Shaping a minibinder for a Uma2 family endonuclease

How does a small protein hold on to a surface where alanine and leucine sit among hydroxyl groups and charges? Every polar group it covers gives up water and needs a new partner. That is the problem at this site, a patch of strands and loops on a Uma2 family endonuclease from Paenibacillaceae. None of these binders has been made or assayed, and all structures and outcomes are computed.

Target sequence: MQGGYEVYERFEIIGGIRYDLSPSPKFVHQKIIANLYLSLHNTCHQNGEILFAPMDVHFDEDNLAQPDLLFIANEHRGILRDGFVYGAPDLCAEVLSSSTGRKDKTVKKDMFQRFGVKEYWLIDPTYRTVDQFVLVDGQYQLAATLSESDVLTSPVLTCISIDLSAIFPPENAAEA

Starting binder: QFQFSLDDVVSWRFVRRDSDNVLIYRARIRKGGNQLILKLLIRLNDGGYDVDYNFPATAQNRAAVDALVERILQ

Backbone model:
């Protein structure tokens, strides 16, 4: 009973199971996504489309995700239809939070693997690290665990070159 | 299962204080040509600490983690 207006809920469907999404993300989560977008844009804007949540990615009737950030290479642009994404992006990235971390490490990772997402990044704001998973013969392999002092590159998405020090806001920004 | 010792730790750094009694550190480990990141959440208590870390909880790994944390808290 919401006082005379409709409340629109965000959700994902993984293996036919509905997962309601948290309320608005925190400042650090937003800043990481924004900085990641800018970094990808710098070297990849001519190589594909960079999108960020909220954006529905429809894998099939039982599998719908809203990745925090995604990249669709030009040769796969055909999955952009009717204003939405219908198929596997080449890259999905998730910023971990206390409420979603287990899902991002397990059921979402398994879904992205099953549908052929070539790279999956787990960004950990607590430790300021990135886990880079690359799909090899249908299975994600952890290609690297990187810290903010490293440069993230990809053998599959060769335009990617990200100075990770640019991704994470100062340590006590909105949490001090 | 991956196992390491304190001698495999190349460097460590403070990341941030998560609360009055929770410290976040990470360390770089080099073993067998591999470089890995050890993630440490250290909870201080009266006279000691508890620690969470991202490697298997073997006796060898725990001993290495405890030795590193003791060096950190000196």
């Amino acid at each position: 009973m919401q006082g005379g207006y409709e409340v629109y809920e965000r959700f994902e469907i993984i293996g036919g199971i509905r997962y309601d999404l948290s309320p608005s993300p925190k400042f650090v989560h937003q800043k990481i996504i924004a900085n990641l977008y800018l970094s990808l844009h710098n070297t990849c804007h001519q190589n594909g489309e960079i999108l960020f949540a909220p954006m529905d990615v429809h894998f099939d009737e039982d599998n719908l995700a809203q990745p925090d950030l995604l990249f669709i290479a030009n040769e796969h642009r055909g999955i952009l239809r009717d204003g939405f994404v219908y198929g596997a992006p080449d890259l999905c990235a998730e910023v971990l939070s206390s409420s979603t971390g287990r899902k991002d490490k397990t059921v979402k990772k398994d879904m992205f693997q099953r549908f052929g997402v070539k790279e999956y990044w787990l960004i950990d704001p607590t430790y300021r690290t990135v886990d880079q998973f690359v799909l090899v013969d249908g299975q994600y392999q952890l290609a690297a665990t990187l810290s903010e002092s490293d440069v993230l590159t990809s053998p599959v998405l060769t335009c990617i070159s990200i100075d990770l020090s640019a991704i994470f806001p100062p340590e006590n920004a909105a949490e001090a | 299962q991956f196992q390491f010792s304190l001698d495999d730790v190349v460097s460590w750094r403070f990341v941030r204080r998560d609360s009055d009694n929770v410290l976040i550190y990470r360390a770089r480990i080099r073993k067998g040509g591999n470089q890995l990141i050890l993630k440490l959440l250290i909870r201080l208590n009266d006279g000691g600490y508890d620690v969470d870390y991202n490697f298997p909880a073997t006796a060898q790994n725990r001993a290495a983690v405890d030795a590193l944390v003791e060096r950190i808290l000196q």

The binder has 74 residues, so every residue numbered above 100 here belongs to the target. Each design is built from the best design so far and compared with it.

What happens with R26M, on the binder's second strand, where arginine forms a salt bridge with E148, hydrogen-bonds to the Y127 backbone and touches S147? The design ranks lower, and R26 stays. No reliable bound arrangement emerges, so we can only suspect that methionine is a poor match for these polar neighbors.

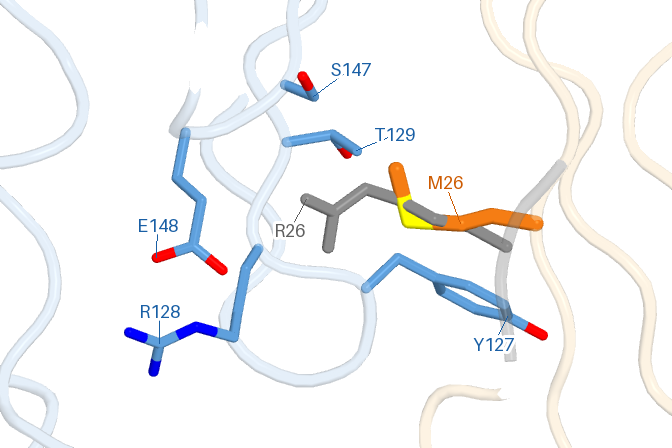
R26M, with the old side chain in gray, the new one in orange, and target residues Y127, R128, T129, S147 and E148 in blue. Throughout, dashed lines are the polar contacts of just the one model drawn; the discussion ignores those that don't recur across predictions.

On the same strand, I24 rests against the target's loop residues T126 and Y127. What does I24R do? The modelled interaction gets stronger, and the substitution is carried forward. Arginine keeps both contacts and adds a hydrogen bond to Y127, as does the backbone of the binder's L40. Its long stem probably supplies the packing while its tip satisfies a polar group.

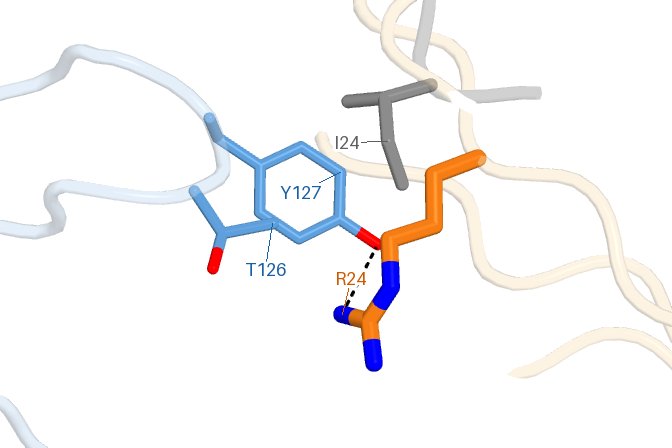
I24R beside target residues T126 and Y127.

Suppose R24Y replaces that hydrogen-bonding arginine, while L41V shortens a third-strand leucine that grazes Y127. How does the pair fare? It is computed to be unfavorable and is dropped. Tyrosine still lies against T126 and Y127 but makes no hydrogen bond, and valine remains peripheral. The lost bond is a plausible cause, though the two effects cannot be separated.

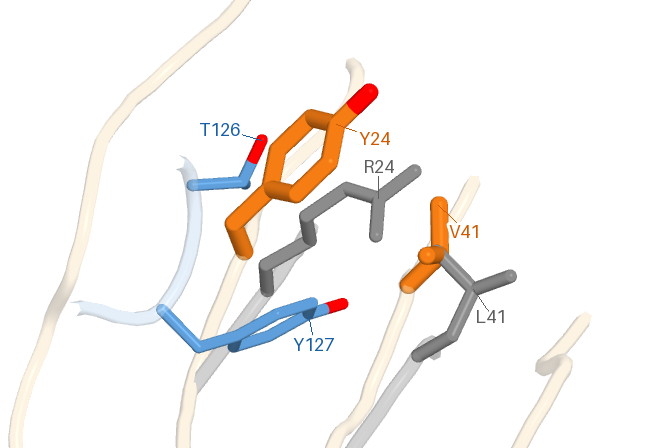
R24Y and L41V with target residues T126 and Y127.

On the first strand, R16 leans on T126. Does R16K matter? The ranking hardly moves, and arginine stays. Lysine only brushes T126 and E175, which suggests that this contact contributes little in the present arrangement.

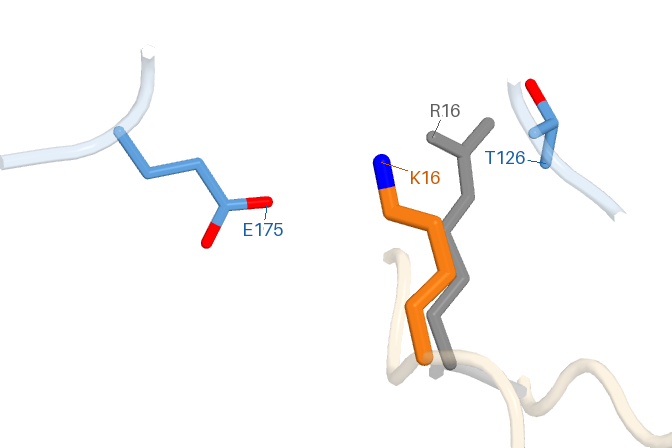
R16K near target residues T126 and E175.

In the third strand, I37 touches T129, T145, L146 and S147, while L41 just reaches Y127. What follows from I37V with L41Y? The modelled interface deteriorates sharply, and neither is kept. The binder cannot be placed with confidence, so contacts cannot tell us whether the smaller residue, the added ring or their combination is responsible.

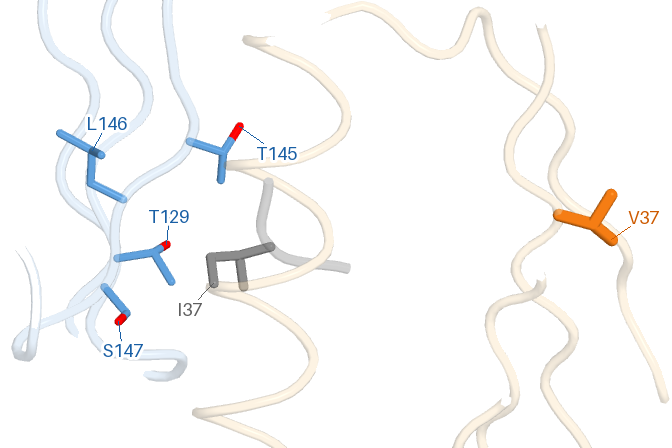
I37V laid onto the earlier design's pose, with target residues T129, T145, L146 and S147.

The second strand's R28 hydrogen-bonds to S147 and pairs with D150, whereas the third strand's N34 has no lasting partner. What about R28K with N34L? This design ranks higher, and both are adopted. Lysine keeps the salt bridge, and leucine lightly meets L142 and A143. The binder's Q35 gains hydrogen bonds to D150 and T145, including a backbone-to-backbone bond with the latter. Better strand pairing may explain the gain, though neither substitution can claim it alone.

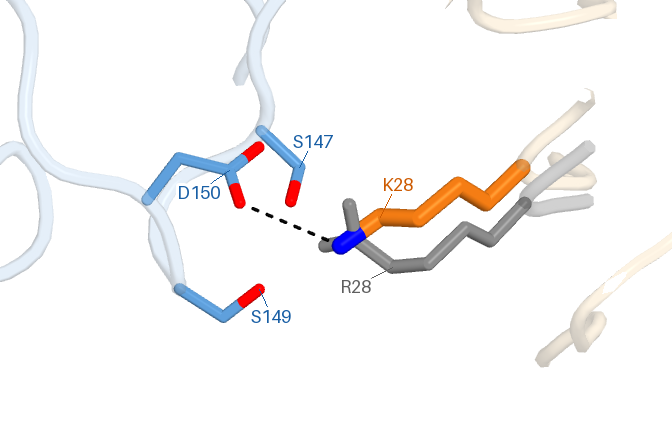
R28K with target residues S147, S149 and D150.

K39, on the third strand, forms a salt bridge with D124, contacts Y127 and hydrogen-bonds to T129. R13, on the first, now has no steady contact. Where do R13K and K39M take us? The modelled interface improves, and both are retained. K13 stays unengaged, while methionine lies against Y127 and T129, perhaps covering them without the cost of burying a charge. The binder also shifts: R24 loses its bond to Y127, and R16 gains salt bridges with E148 and E171 while nearing the positive R128. The benefit may therefore be spread across the interface.

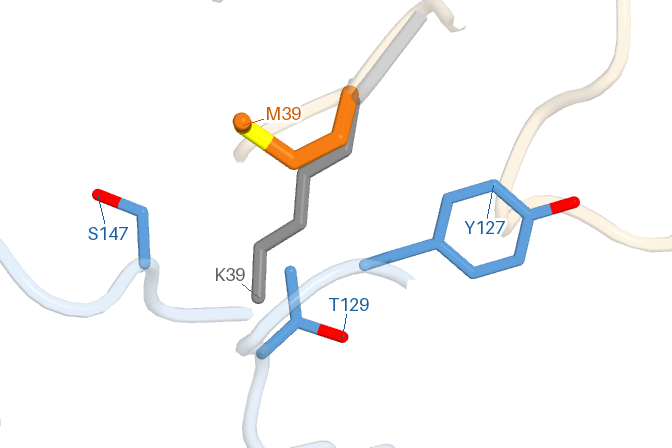
K39M with target residues Y127, T129 and S147, the old binder laid onto the new pose.

Along the third strand, L34 skims L142 and A143, and L36 sits against L142, A144 and T145. How do L34I and L36Y compare? The modelled interaction gets weaker, so both leucines remain. Isoleucine loses touch with L142, and tyrosine with A144, suggesting that this pair fits the nonpolar patch less closely.

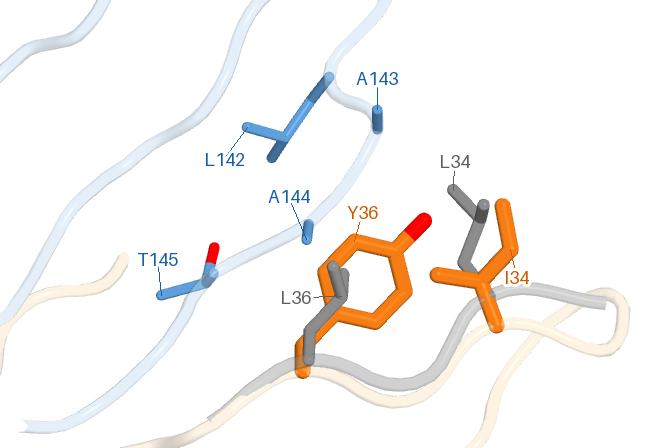
L36Y and L34I with target residues L142, A143, A144 and T145.

By now R26 hydrogen-bonds to S147 and S149 and pairs with D150. What does R26K, which keeps the charge, do? It ranks lower and is set aside. Lysine bonds to both serines but lacks the salt bridge, so reach and geometry may matter more here than charge alone.

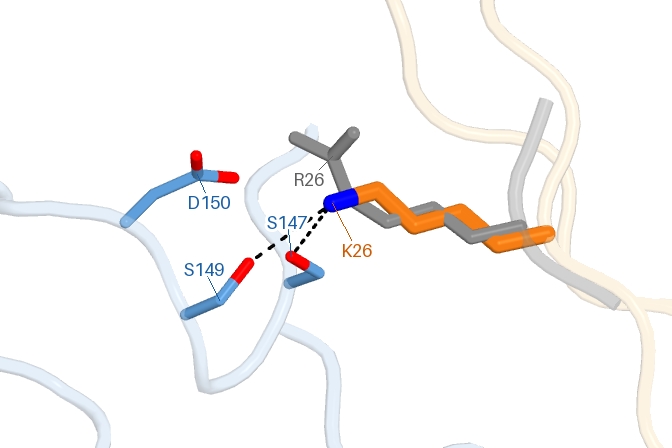
R26K beside target residues S147, S149 and D150.

With R16 bridging to E148 and E171, and L34 at the fringe of L142 and A143, what comes of R16K plus L34Y? The pair is computed to be strongly unfavorable and is discarded. There is no trustworthy complex to inspect. Tyrosine may be too bulky, but R16 has new partners since lysine was last tried, so either could be responsible.

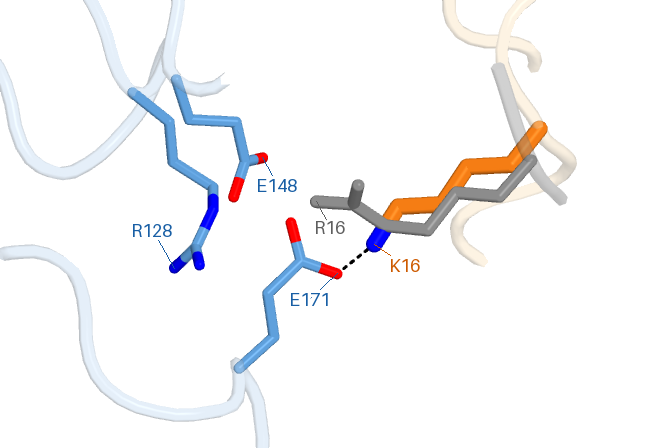
R16K with target residues R128, E148 and E171.

L36 still covers L142, A144 and T145, while I37 pairs its backbone with T145 and touches L146 and S147. What would you expect from L36Y with I37A? The modelled interaction strengthens, and this becomes the best design so far. Tyrosine keeps leucine's contacts and hydrogen-bonds to the L142 backbone. Alanine gives up L146 but preserves the backbone pairing, and the binder's F2, L34 and F55 settle against L142, A143 and T145, respectively. Since L36Y ranks lower alongside L34I, its value seems to depend on its neighbors; the small alanine may let the strands sit closer.

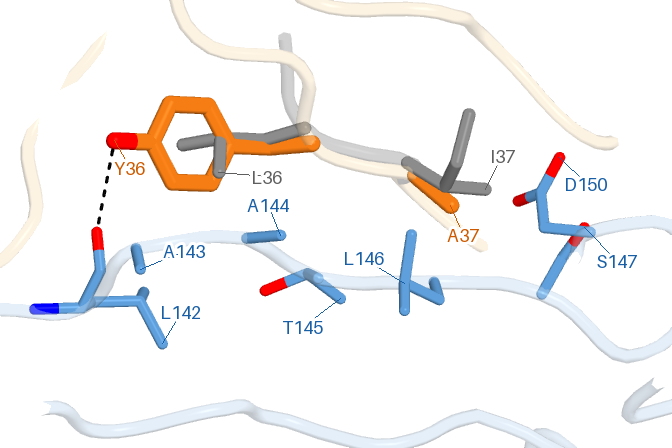
L36Y and I37A with target residues L142 through S147 and D150.

L34 now rests on A143. What is the effect of L34D? The design ranks far lower, and leucine stays. No dependable binding geometry is found, but a carboxylate would probably pay heavily for shedding water beside a methyl group.

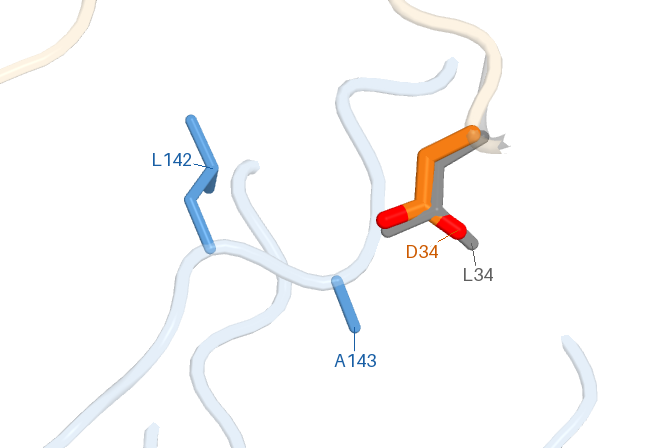
L34D laid onto the earlier design's pose, near target residues L142 and A143.

Q35 pairs its backbone with T145, and N54, in a binder loop, contacts Y127. What do Q35A and N54L do together? The modelled interaction becomes much weaker, and both are dropped. With no convincing placement of the binder, the cause remains open.

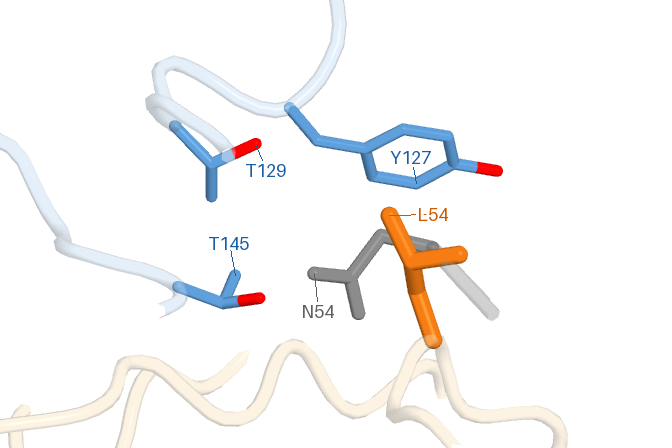
N54L with target residues Y127, T129 and T145.

At this stage R26 simply lies against S147. What if R26E reverses its charge? The ranking is essentially unchanged, and arginine is kept. Glutamate hydrogen-bonds to S147 but sits near the negative D150, effects that may cancel. Positive charge seems dispensable here in this arrangement.

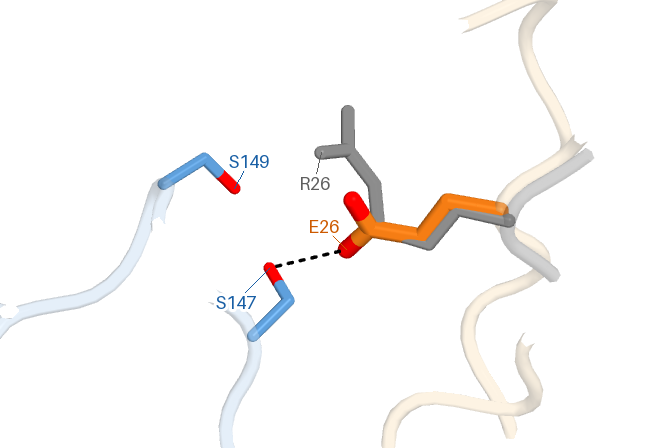
R26E beside target residues S147 and S149.

Q1, at the binder's tip, has no stable target contact, while L41 now presses on Y127. How do Q1M and L41K fare? The modelled interface deteriorates, and neither is kept. Neither new side chain engages the target, R16 loses its salt bridge with E148, and R24 loses a bond to the T126 backbone. Removing nonpolar cover from Y127 is the likelier cause, though it is not isolated.

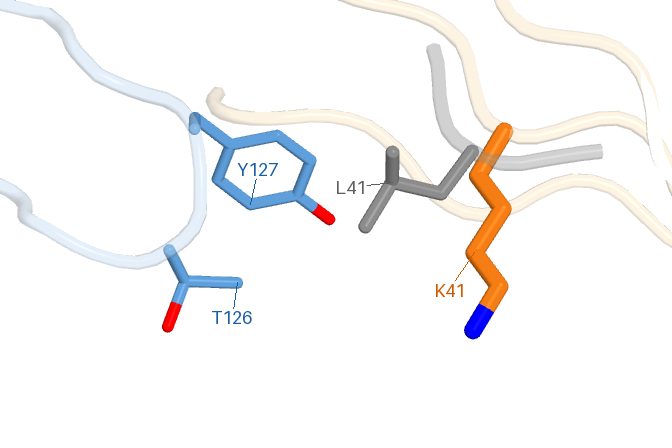
L41K near target residues T126 and Y127.

The best design overall carries R13K, I24R, R28K, N34L, L36Y, I37A and K39M. It ranks far above the start, and its interface is predicted with confidence.

Final binder: QFQFSLDDVVSWKFVRRDSDNVLRYRAKIRKGGLQYALMLLIRLNDGGYDVDYNFPATAQNRAAVDALVERILQ

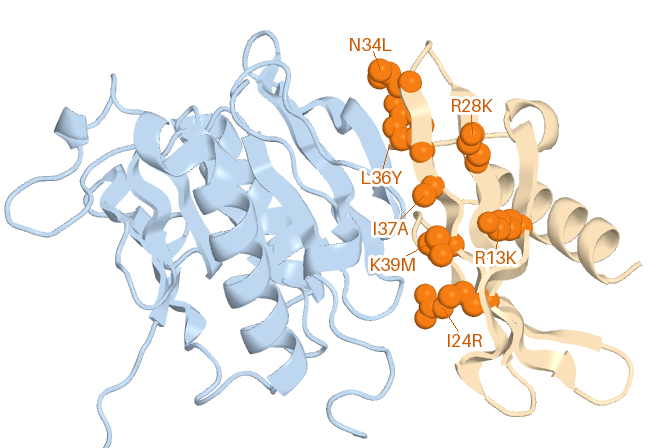
The final complex, with the target in pale blue, the binder in pale orange and side chains that differ from the start as orange spheres.

What, then, does this target want? The predictions favor a third strand that pairs with T145 through the backbones of binder positions 35 and 37, with leucine at 34 against A143 and tyrosine at 36 accompanied by alanine at 37. Around Y127 they favor nonpolar side chains at 39 and 41, and an arginine at 24 that can hydrogen-bond to the target's loop. Arginine at 16 reaches E148 and E171, while F2, N54 and F55 add packing. At 26, arginine and glutamate fare about equally, whereas methionine and lysine each rank below arginine.

The predictions argue most clearly against aspartate at 34. Less directly, because these come from paired substitutions, they discourage tyrosine at 24 or 34, lysine or tyrosine at 41, and replacing Q35 and N54 together with nonpolar residues.